Engineer: The binder, a nanobody, covers a patch of helix and neighbouring loops on the RNA pseudouridine synthase RluF from Candidatus Pelagibacterales.

The target is: MMHKKIRIAKLLANYNQGSRRRIEELIKNNKVIVNKHTINSPVTFVNTDDEIFVNNRKVKFEKKLKVFKFYKPKNIICSKAKQDNKDIIYDIIPKKFKNFIFAGRLDYNSEGLMILTNSSKITRTLELPKNKFPRTYQVRVYGDCNLKNIKEKSKGSIINGKKYLPFRFVLNSKIKKNTNLEITLFEGKKNEIKEIFKSIKLQVNKLKRVKYGPFCLNRMKPLDIKEITNSEFKEYENYIRKQKG

The starting binder is: QVQLVESGGGSVQAGGSLRLSCAASGTGGIIIRMGWFRQAPGKEREGVAALNVASGNTYYADSVKGRFTVSLDNAKNTVYLQMNSLKPEDTALYYCAARAVYRPPDGFTTIYQYWGQGTQVTVSA

Structure prediction before any mutation:
Amino acid sequence: MMHKKIRIAKLLANYNQGSRRRIEELIKNNKVIVNKHTINSPVTFVNTDDEIFVNNRKVKFEKKLKVFKFYKPKNIICSKAKQDNKDIIYDIIPKKFKNFIFAGRLDYNSEGLMILTNSSKITRTLELPKNKFPRTYQVRVYGDCNLKNIKEKSKGSIINGKKYLPFRFVLNSKIKKNTNLEITLFEGKKNEIKEIFKSIKLQVNKLKRVKYGPFCLNRMKPLDIKEITNSEFKEYENYIRKQKG
Amino acid sequence: QVQLVESGGGSVQAGGSLRLSCAASGTGGIIIRMGWFRQAPGKEREGVAALNVASGNTYYADSVKGRFTVSLDNAKNTVYLQMNSLKPEDTALYYCAARAVYRPPDGFTTIYQYWGQGTQVTVSA
């Protein structure tokens, strides 16, 4: 841990205070204070020993990597923008995580595994499309389910002008018009599973992400926050190494 | 079903204090937000205070800021409203309300699905 100073926008971006461009905008608007002095130049050099305020909030420099699994319940918005009549994800987690960031956004009506971490590098790595981290869902659909139609869509599809990558599926059970599937996607497009099944006239009644890369929801209950295991982190690292090869 | 039971109401002189309690019980979802509302005679029901269960964030009506405090005892599933420096205009029937995460609002303007029967607070001059 060197005492070397770096540009303030780089430091603050590394500690989850926004993009470099956003931080430079805040500097221009006199919203950044360093050691009791308002800073107006993006060419300002700092380290974690400096006292920094952004928007009148003191920046806390966590020195240890922390990565958690979170079970997102349904009916919560994965957005930083507040909406008066809807709960956002930061309203339903303990205050000690207010400076943590989420990876693996889920739709309002979807539930299941999200990743919560103080590392912007990990969130970018998990979400970067080229890394193709597998996301596994428990899915229940309603309707006359023809597995041939699902198999055809699983090879990749274009629906309403949007291209969806191939996915994997496993049939778990079928009772009357309810079909339970396990679906593994290799991308994070909005409403993907719902749009795919809508295109073959099936209604998604349950959508729960149970796995994101090496991270598994297991027996976690809604709202649980649980630190990842050493094994899960090793599998994450191994996956990243293979991507570089 | 979530059931909400209020207690702690009563009569007090102006400047006095009361502490309301709202115990949540039953099944029907995970409670993520609890709020206090009040309705004075001849007036519309108004929000007083609210608390997000996990974050602990609180919200207050302007008329009660600095005088009322909402808090939570997770072990007892009980939310409290500490009312200090009470004024005659605080006289009302006070209701507890709760939002559960697996019960979407019916109509996008109603965010609380469960309500108590209310507890009377009377503040005399």

What does that surface offer?

Analyst: Acidic D87 and D91 lie beside hydrophobic I92 and I93, with K74, N75, P222 and L223 extending the patch. Numbering is sequential along each chain, without an antibody scheme. All structures and binding effects here are computed, not measured.

Engineer: What do I32→L in CDR1 and A54→Y and N57→E in CDR2 do?

Analyst: They are predicted to weaken binding. Originally, I32 meets target D87 and I92, A54 sits against target I92 and I93, and N57 hydrogen-bonds to target K95. The mutant cannot be placed reliably, so crowding by the tyrosine is only a guess.

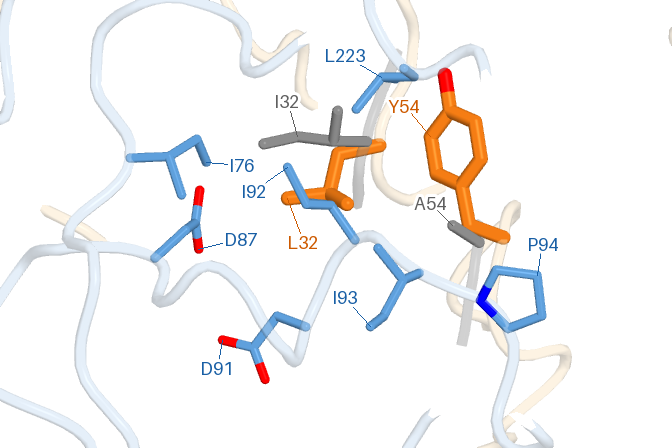
A54→Y and I32→L near target D87, I92 and I93, with old side chains gray, new ones orange and target residues blue. Only one of the repeated predictions is pictured each time, with dashes for its possible hydrogen bonds; the text follows the consensus of the predictions, so the two can differ.

Engineer: And R33→K, N52→F and I111→L, one in each CDR?

Analyst: This mutant is predicted to be strongly beneficial and becomes the current lead. R33 only grazes target D87, whereas K33 forms a salt bridge with it. F52 covers target D87 as well as D91, which asparagine already reaches, and L111 gives up target N85. Binder N57 and Y59 also gain contacts with D91. Charge pairing and broader aromatic packing plausibly help, though no mutation is isolated.

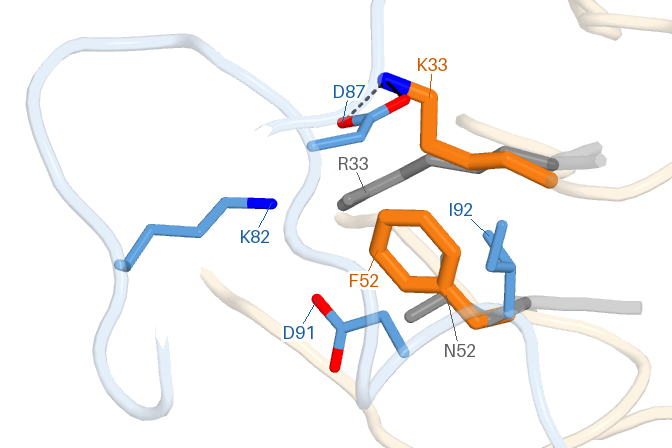
N52→F and R33→K beside target K82, D87, D91 and I92.

Engineer: What about S55→D, Y59→F and G107→A?

Analyst: They are predicted to be strongly deleterious. In the lead, S55 and Y59 hydrogen-bond to target D91, while G107 has no lasting contact. No dependable pose emerges, but both hydroxyls are gone, and aspartate may repel D91.

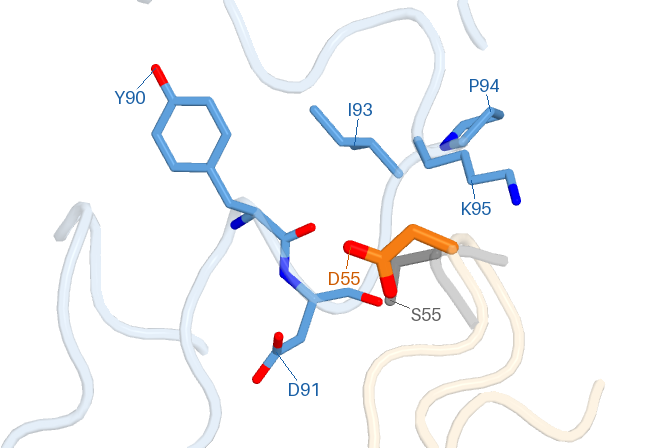
S55→D laid onto the earlier pose, near target Y90, D91 and K95.

Engineer: Q113→S alone, in CDR3?

Analyst: It is predicted to strengthen binding and is kept. Neither residue holds the target, so the effect looks indirect. The binder shifts: V101 moves from target L223 to P222, R103 trades a salt bridge with target D224 for a hydrogen bond to the M220 backbone, and D106 pairs with target R140.

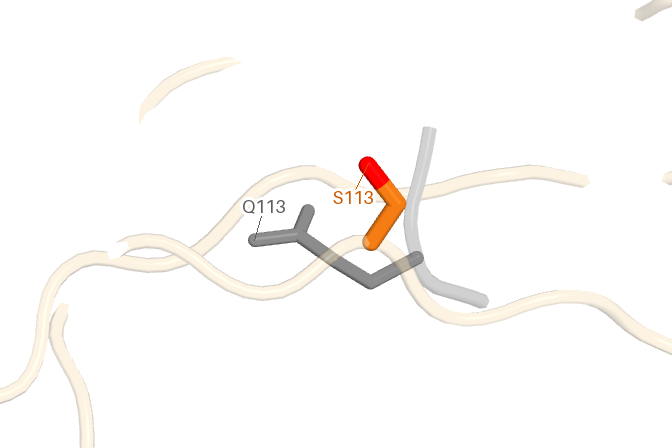
Q113→S, with no target residue close enough to draw.

Engineer: How do F52→M, T109→E and L111→S fare?

Analyst: Binding is predicted to weaken. Methionine keeps target D91 but loses the ring's contacts with D87 and I92. Position 109 exchanges hydrogen bonds to target E111 for ones to K74, while binder residue 111 leaves K74 and only brushes N75. Lost packing may be the cost.

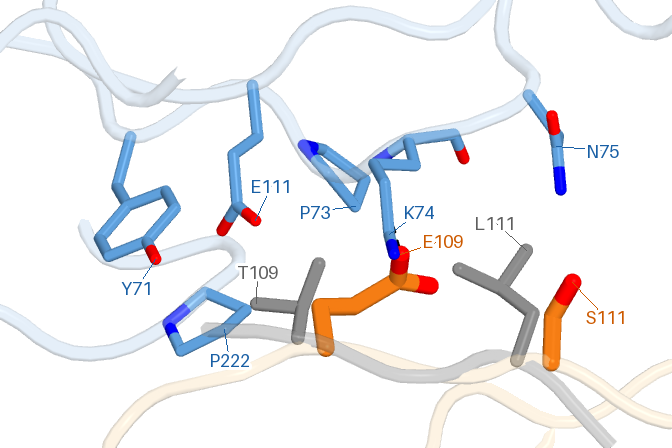
T109→E and L111→S near target K74, N75, E111 and P222.

Engineer: And G29→D, F108→D and T110→G?

Analyst: They are predicted to be beneficial, and all join the current lead. None of the new residues steadily contacts the target, although F108 previously rests on target Q138, R140, K206 and K208. In the shifted pose, R99 gains a hydrogen bond to the target K74 backbone and Y102 meets target P222, so repositioning may explain the gain.

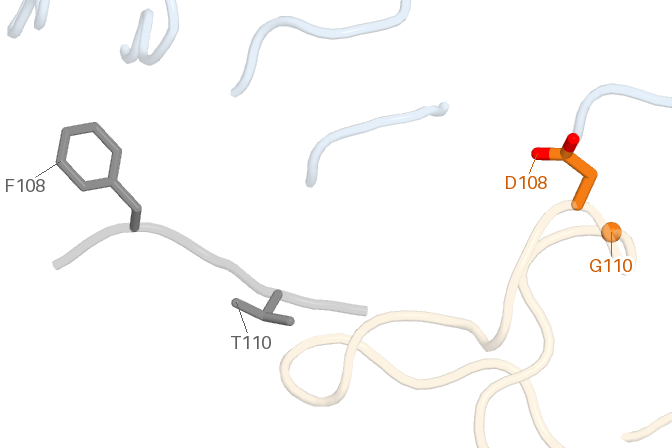
F108→D and T110→G, with the earlier binder laid onto the mutant's pose and no target residue in range.

Engineer: What about F52→Q, Y102→F and L111→D?

Analyst: They are predicted to weaken binding sharply. The lead uses these positions against target D87, D91, I92, P222 and N75. Polar replacements for two hydrophobic side chains could undo that packing, but the mutant's pose is too uncertain to tell.

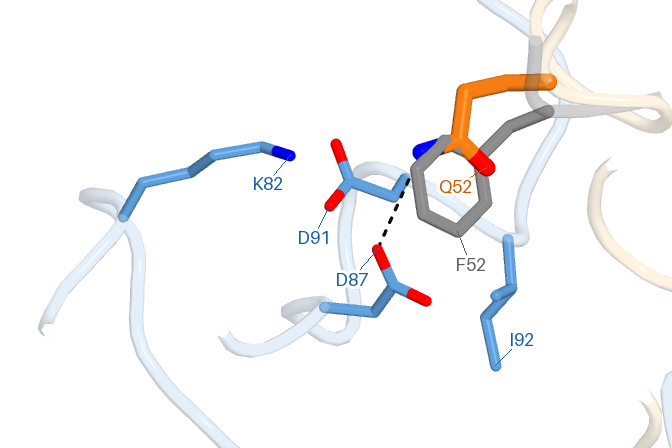
F52→Q beside target D87, D91 and I92.

Engineer: F52→G, G110→K and Y112→D?

Analyst: The predicted effect is strongly deleterious. Positions 110 and 112 have no stable contact either way, while glycine leaves only a faint touch on target D91. The pose moves and K33 stops packing against target D87, suggesting that the ring supports its neighbours too.

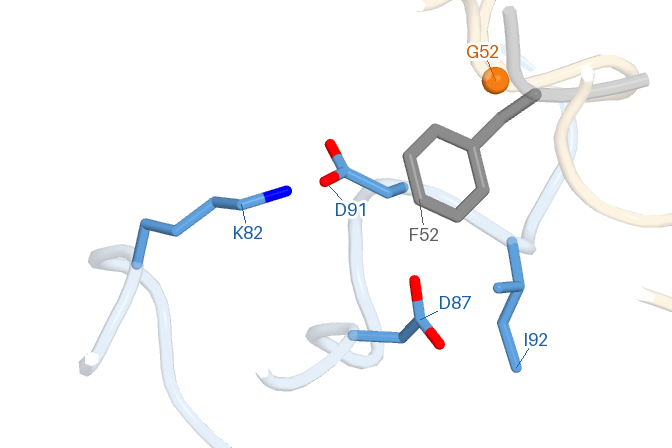
F52→G beside target D87, D91 and I92.

Engineer: What does R99→I do by itself?

Analyst: It is predicted to weaken binding. This CDR3 arginine forms a salt bridge with target D87 and hydrogen-bonds to the backbone of K74 and N75. Isoleucine's uncharged side chain can do neither, and the binder shifts, probably for want of that link.

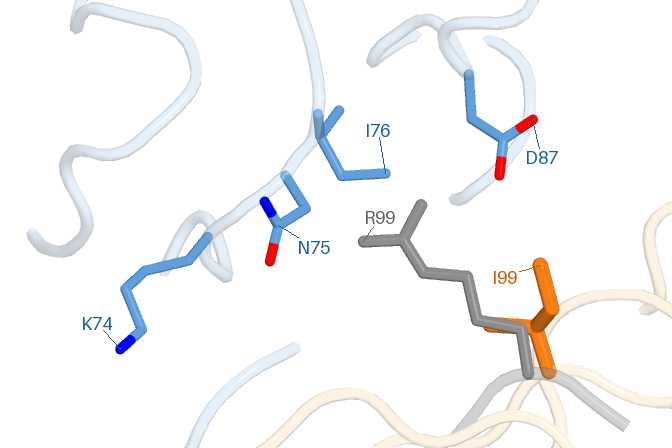
R99→I near target K74, N75, I76 and D87.

Engineer: And I32→L, Y59→Q and Y102→Q?

Analyst: Together they are predicted to be deleterious. Leucine sits closer against target I92 and L223, but Q59 loses the bond to target D91 and Q102 leaves target P222. F52 also slips off target I92. The losses apparently outweigh the added packing.

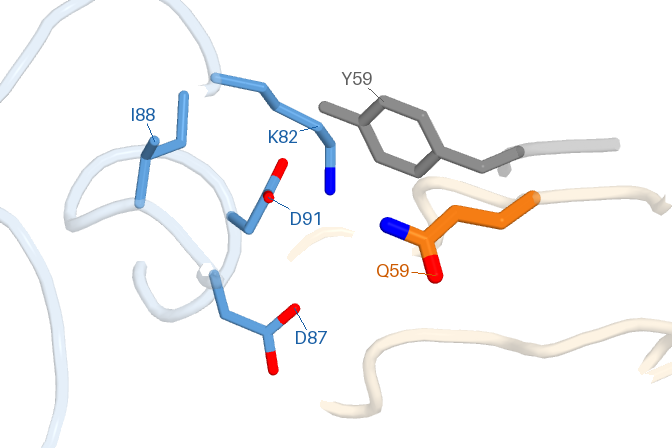
Y59→Q near target K82, D87, I88 and D91.

Engineer: How about F52→L, S55→A and N57→L?

Analyst: Much weaker binding is predicted. L52 retains only target D91, and the hydrogen bonds from S55 and N57 to that residue vanish, as does the one from unchanged Y59. Nonpolar side chains seem poor substitutes for donors around this aspartate.

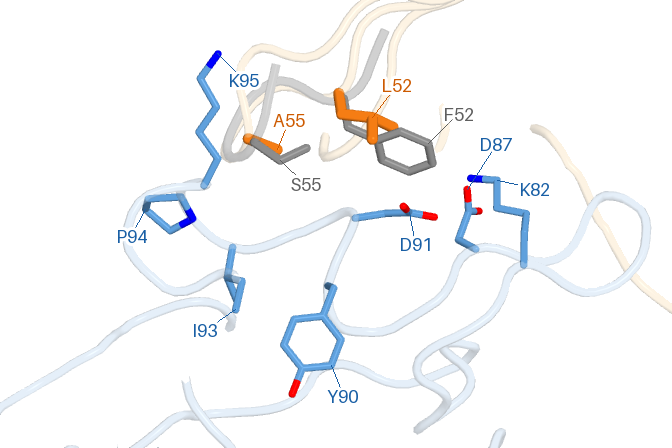
S55→A and F52→L near target D87, D91 and I93.

Engineer: I32→S alone?

Analyst: It is predicted to be deleterious. Both side chains merely skim target I92 and L223, so the contacts do not explain the difference.

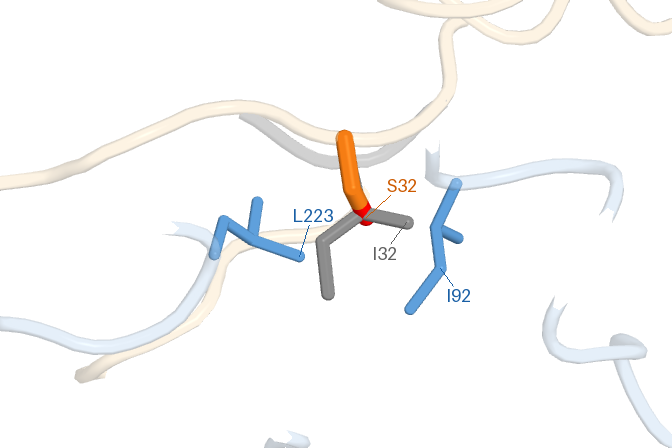
I32→S near target I92 and L223.

Engineer: And T109→F?

Analyst: That is predicted to be neutral, so threonine stays. In the current lead's pose, neither residue has a steady partner on the target.

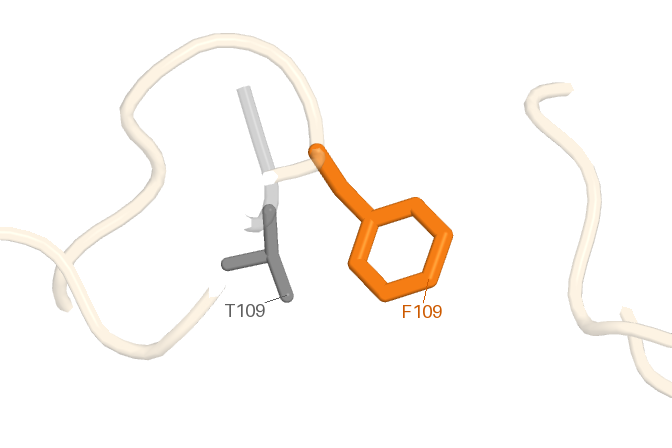
T109→F, with no target residue near enough to show.

Engineer: What about Y59→T?

Analyst: It is predicted to be neutral too, and is not adopted. Tyrosine lies against target K82 and hydrogen-bonds to D91, while threonine just grazes K82. That bond appears dispensable, or is offset as binder I32 and R99 settle against target I92 and I76, respectively.

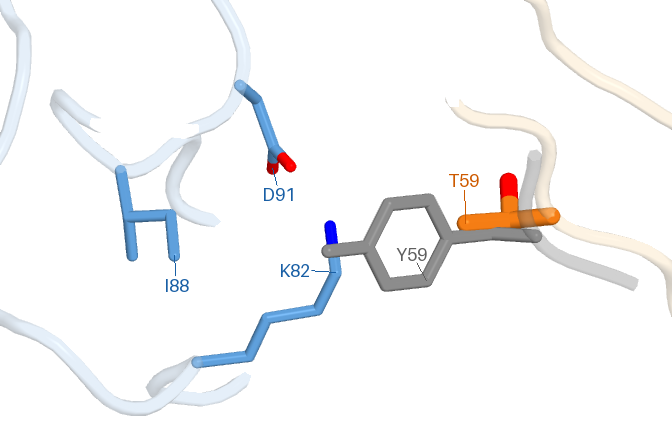
Y59→T near target K82, I88 and D91.

Engineer: I32→F, S55→A and Y59→H?

Analyst: They are predicted to weaken binding. F32 makes fuller contact, with target I76, I92 and L223, but F52 and A54 lose I92. Positions 55 and 59 both stop hydrogen-bonding to target D91. Since 59 tolerates threonine, the missing serine hydroxyl or the bulk at 32 seems the likelier cause.

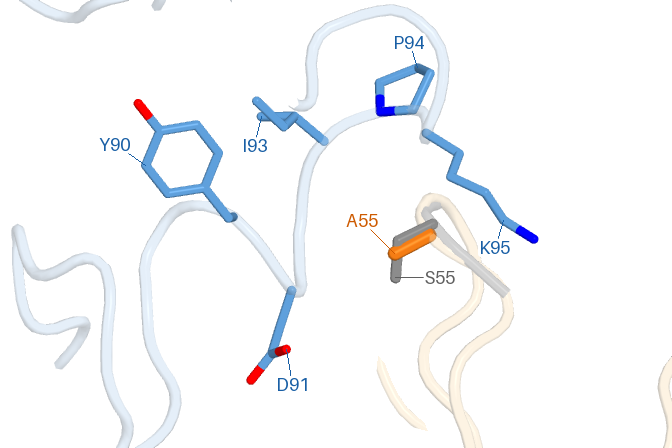
S55→A near target Y90, D91 and I93.

Engineer: And F52→D, S55→N and Y59→E?

Analyst: This mutant is predicted to be strongly deleterious. All three original residues contact target D91. No trustworthy pose shows their replacements, but two added carboxylates near target D87 and D91 would be expected to repel them.

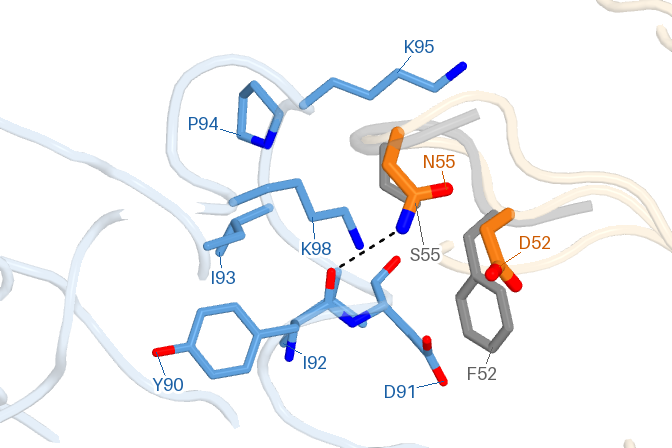
S55→N and F52→D near target D91, I92 and K95.

Engineer: Which design is best overall?

Analyst: The current lead, carrying G29→D, R33→K, N52→F, F108→D, T110→G, I111→L and Q113→S. It is predicted to bind far better than the start, with a confidently modelled interface.

Its sequence is: QVQLVESGGGSVQAGGSLRLSCAASGTGDIIIKMGWFRQAPGKEREGVAALFVASGNTYYADSVKGRFTVSLDNAKNTVYLQMNSLKPEDTALYYCAARAVYRPPDGDTGLYSYWGQGTQVTVSA

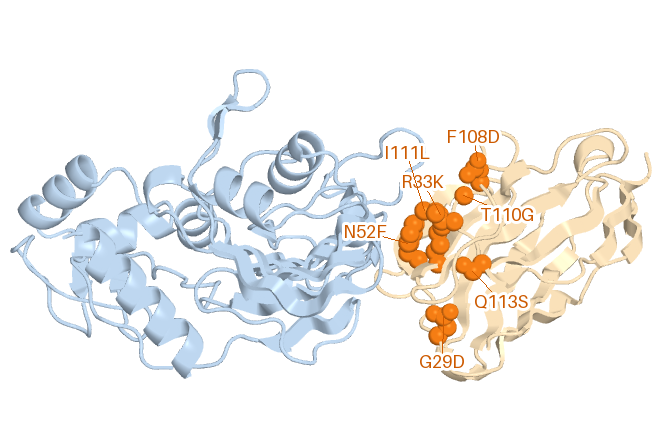
The final complex, with the target pale blue, the binder pale orange and side chains that differ from the start as orange spheres.

Engineer: So what does this target want from a binder?

Analyst: The predictions favor positive side chains, K33 and R99, against target D87, with R99 also bonding to the target's K74 and N75 backbone. They favor an aromatic F52 across target D87, D91 and I92, and neutral donors, S55 and N57, at D91. Of these, only R99 is tested alone, though every mutant replacing F52 fares worse.

Small A54 covers target I92 and I93, V101 and Y102 cover the target's P222 region, and isoleucine is worth retaining at binder position 32. Positions 59 and 109 each tolerate a substitution, and mutations away from the contacts may help by shifting the pose. The predictions argue against acidic residues in CDR2, shrinking F52, and removing the hydrogen bonds of S55 or R99.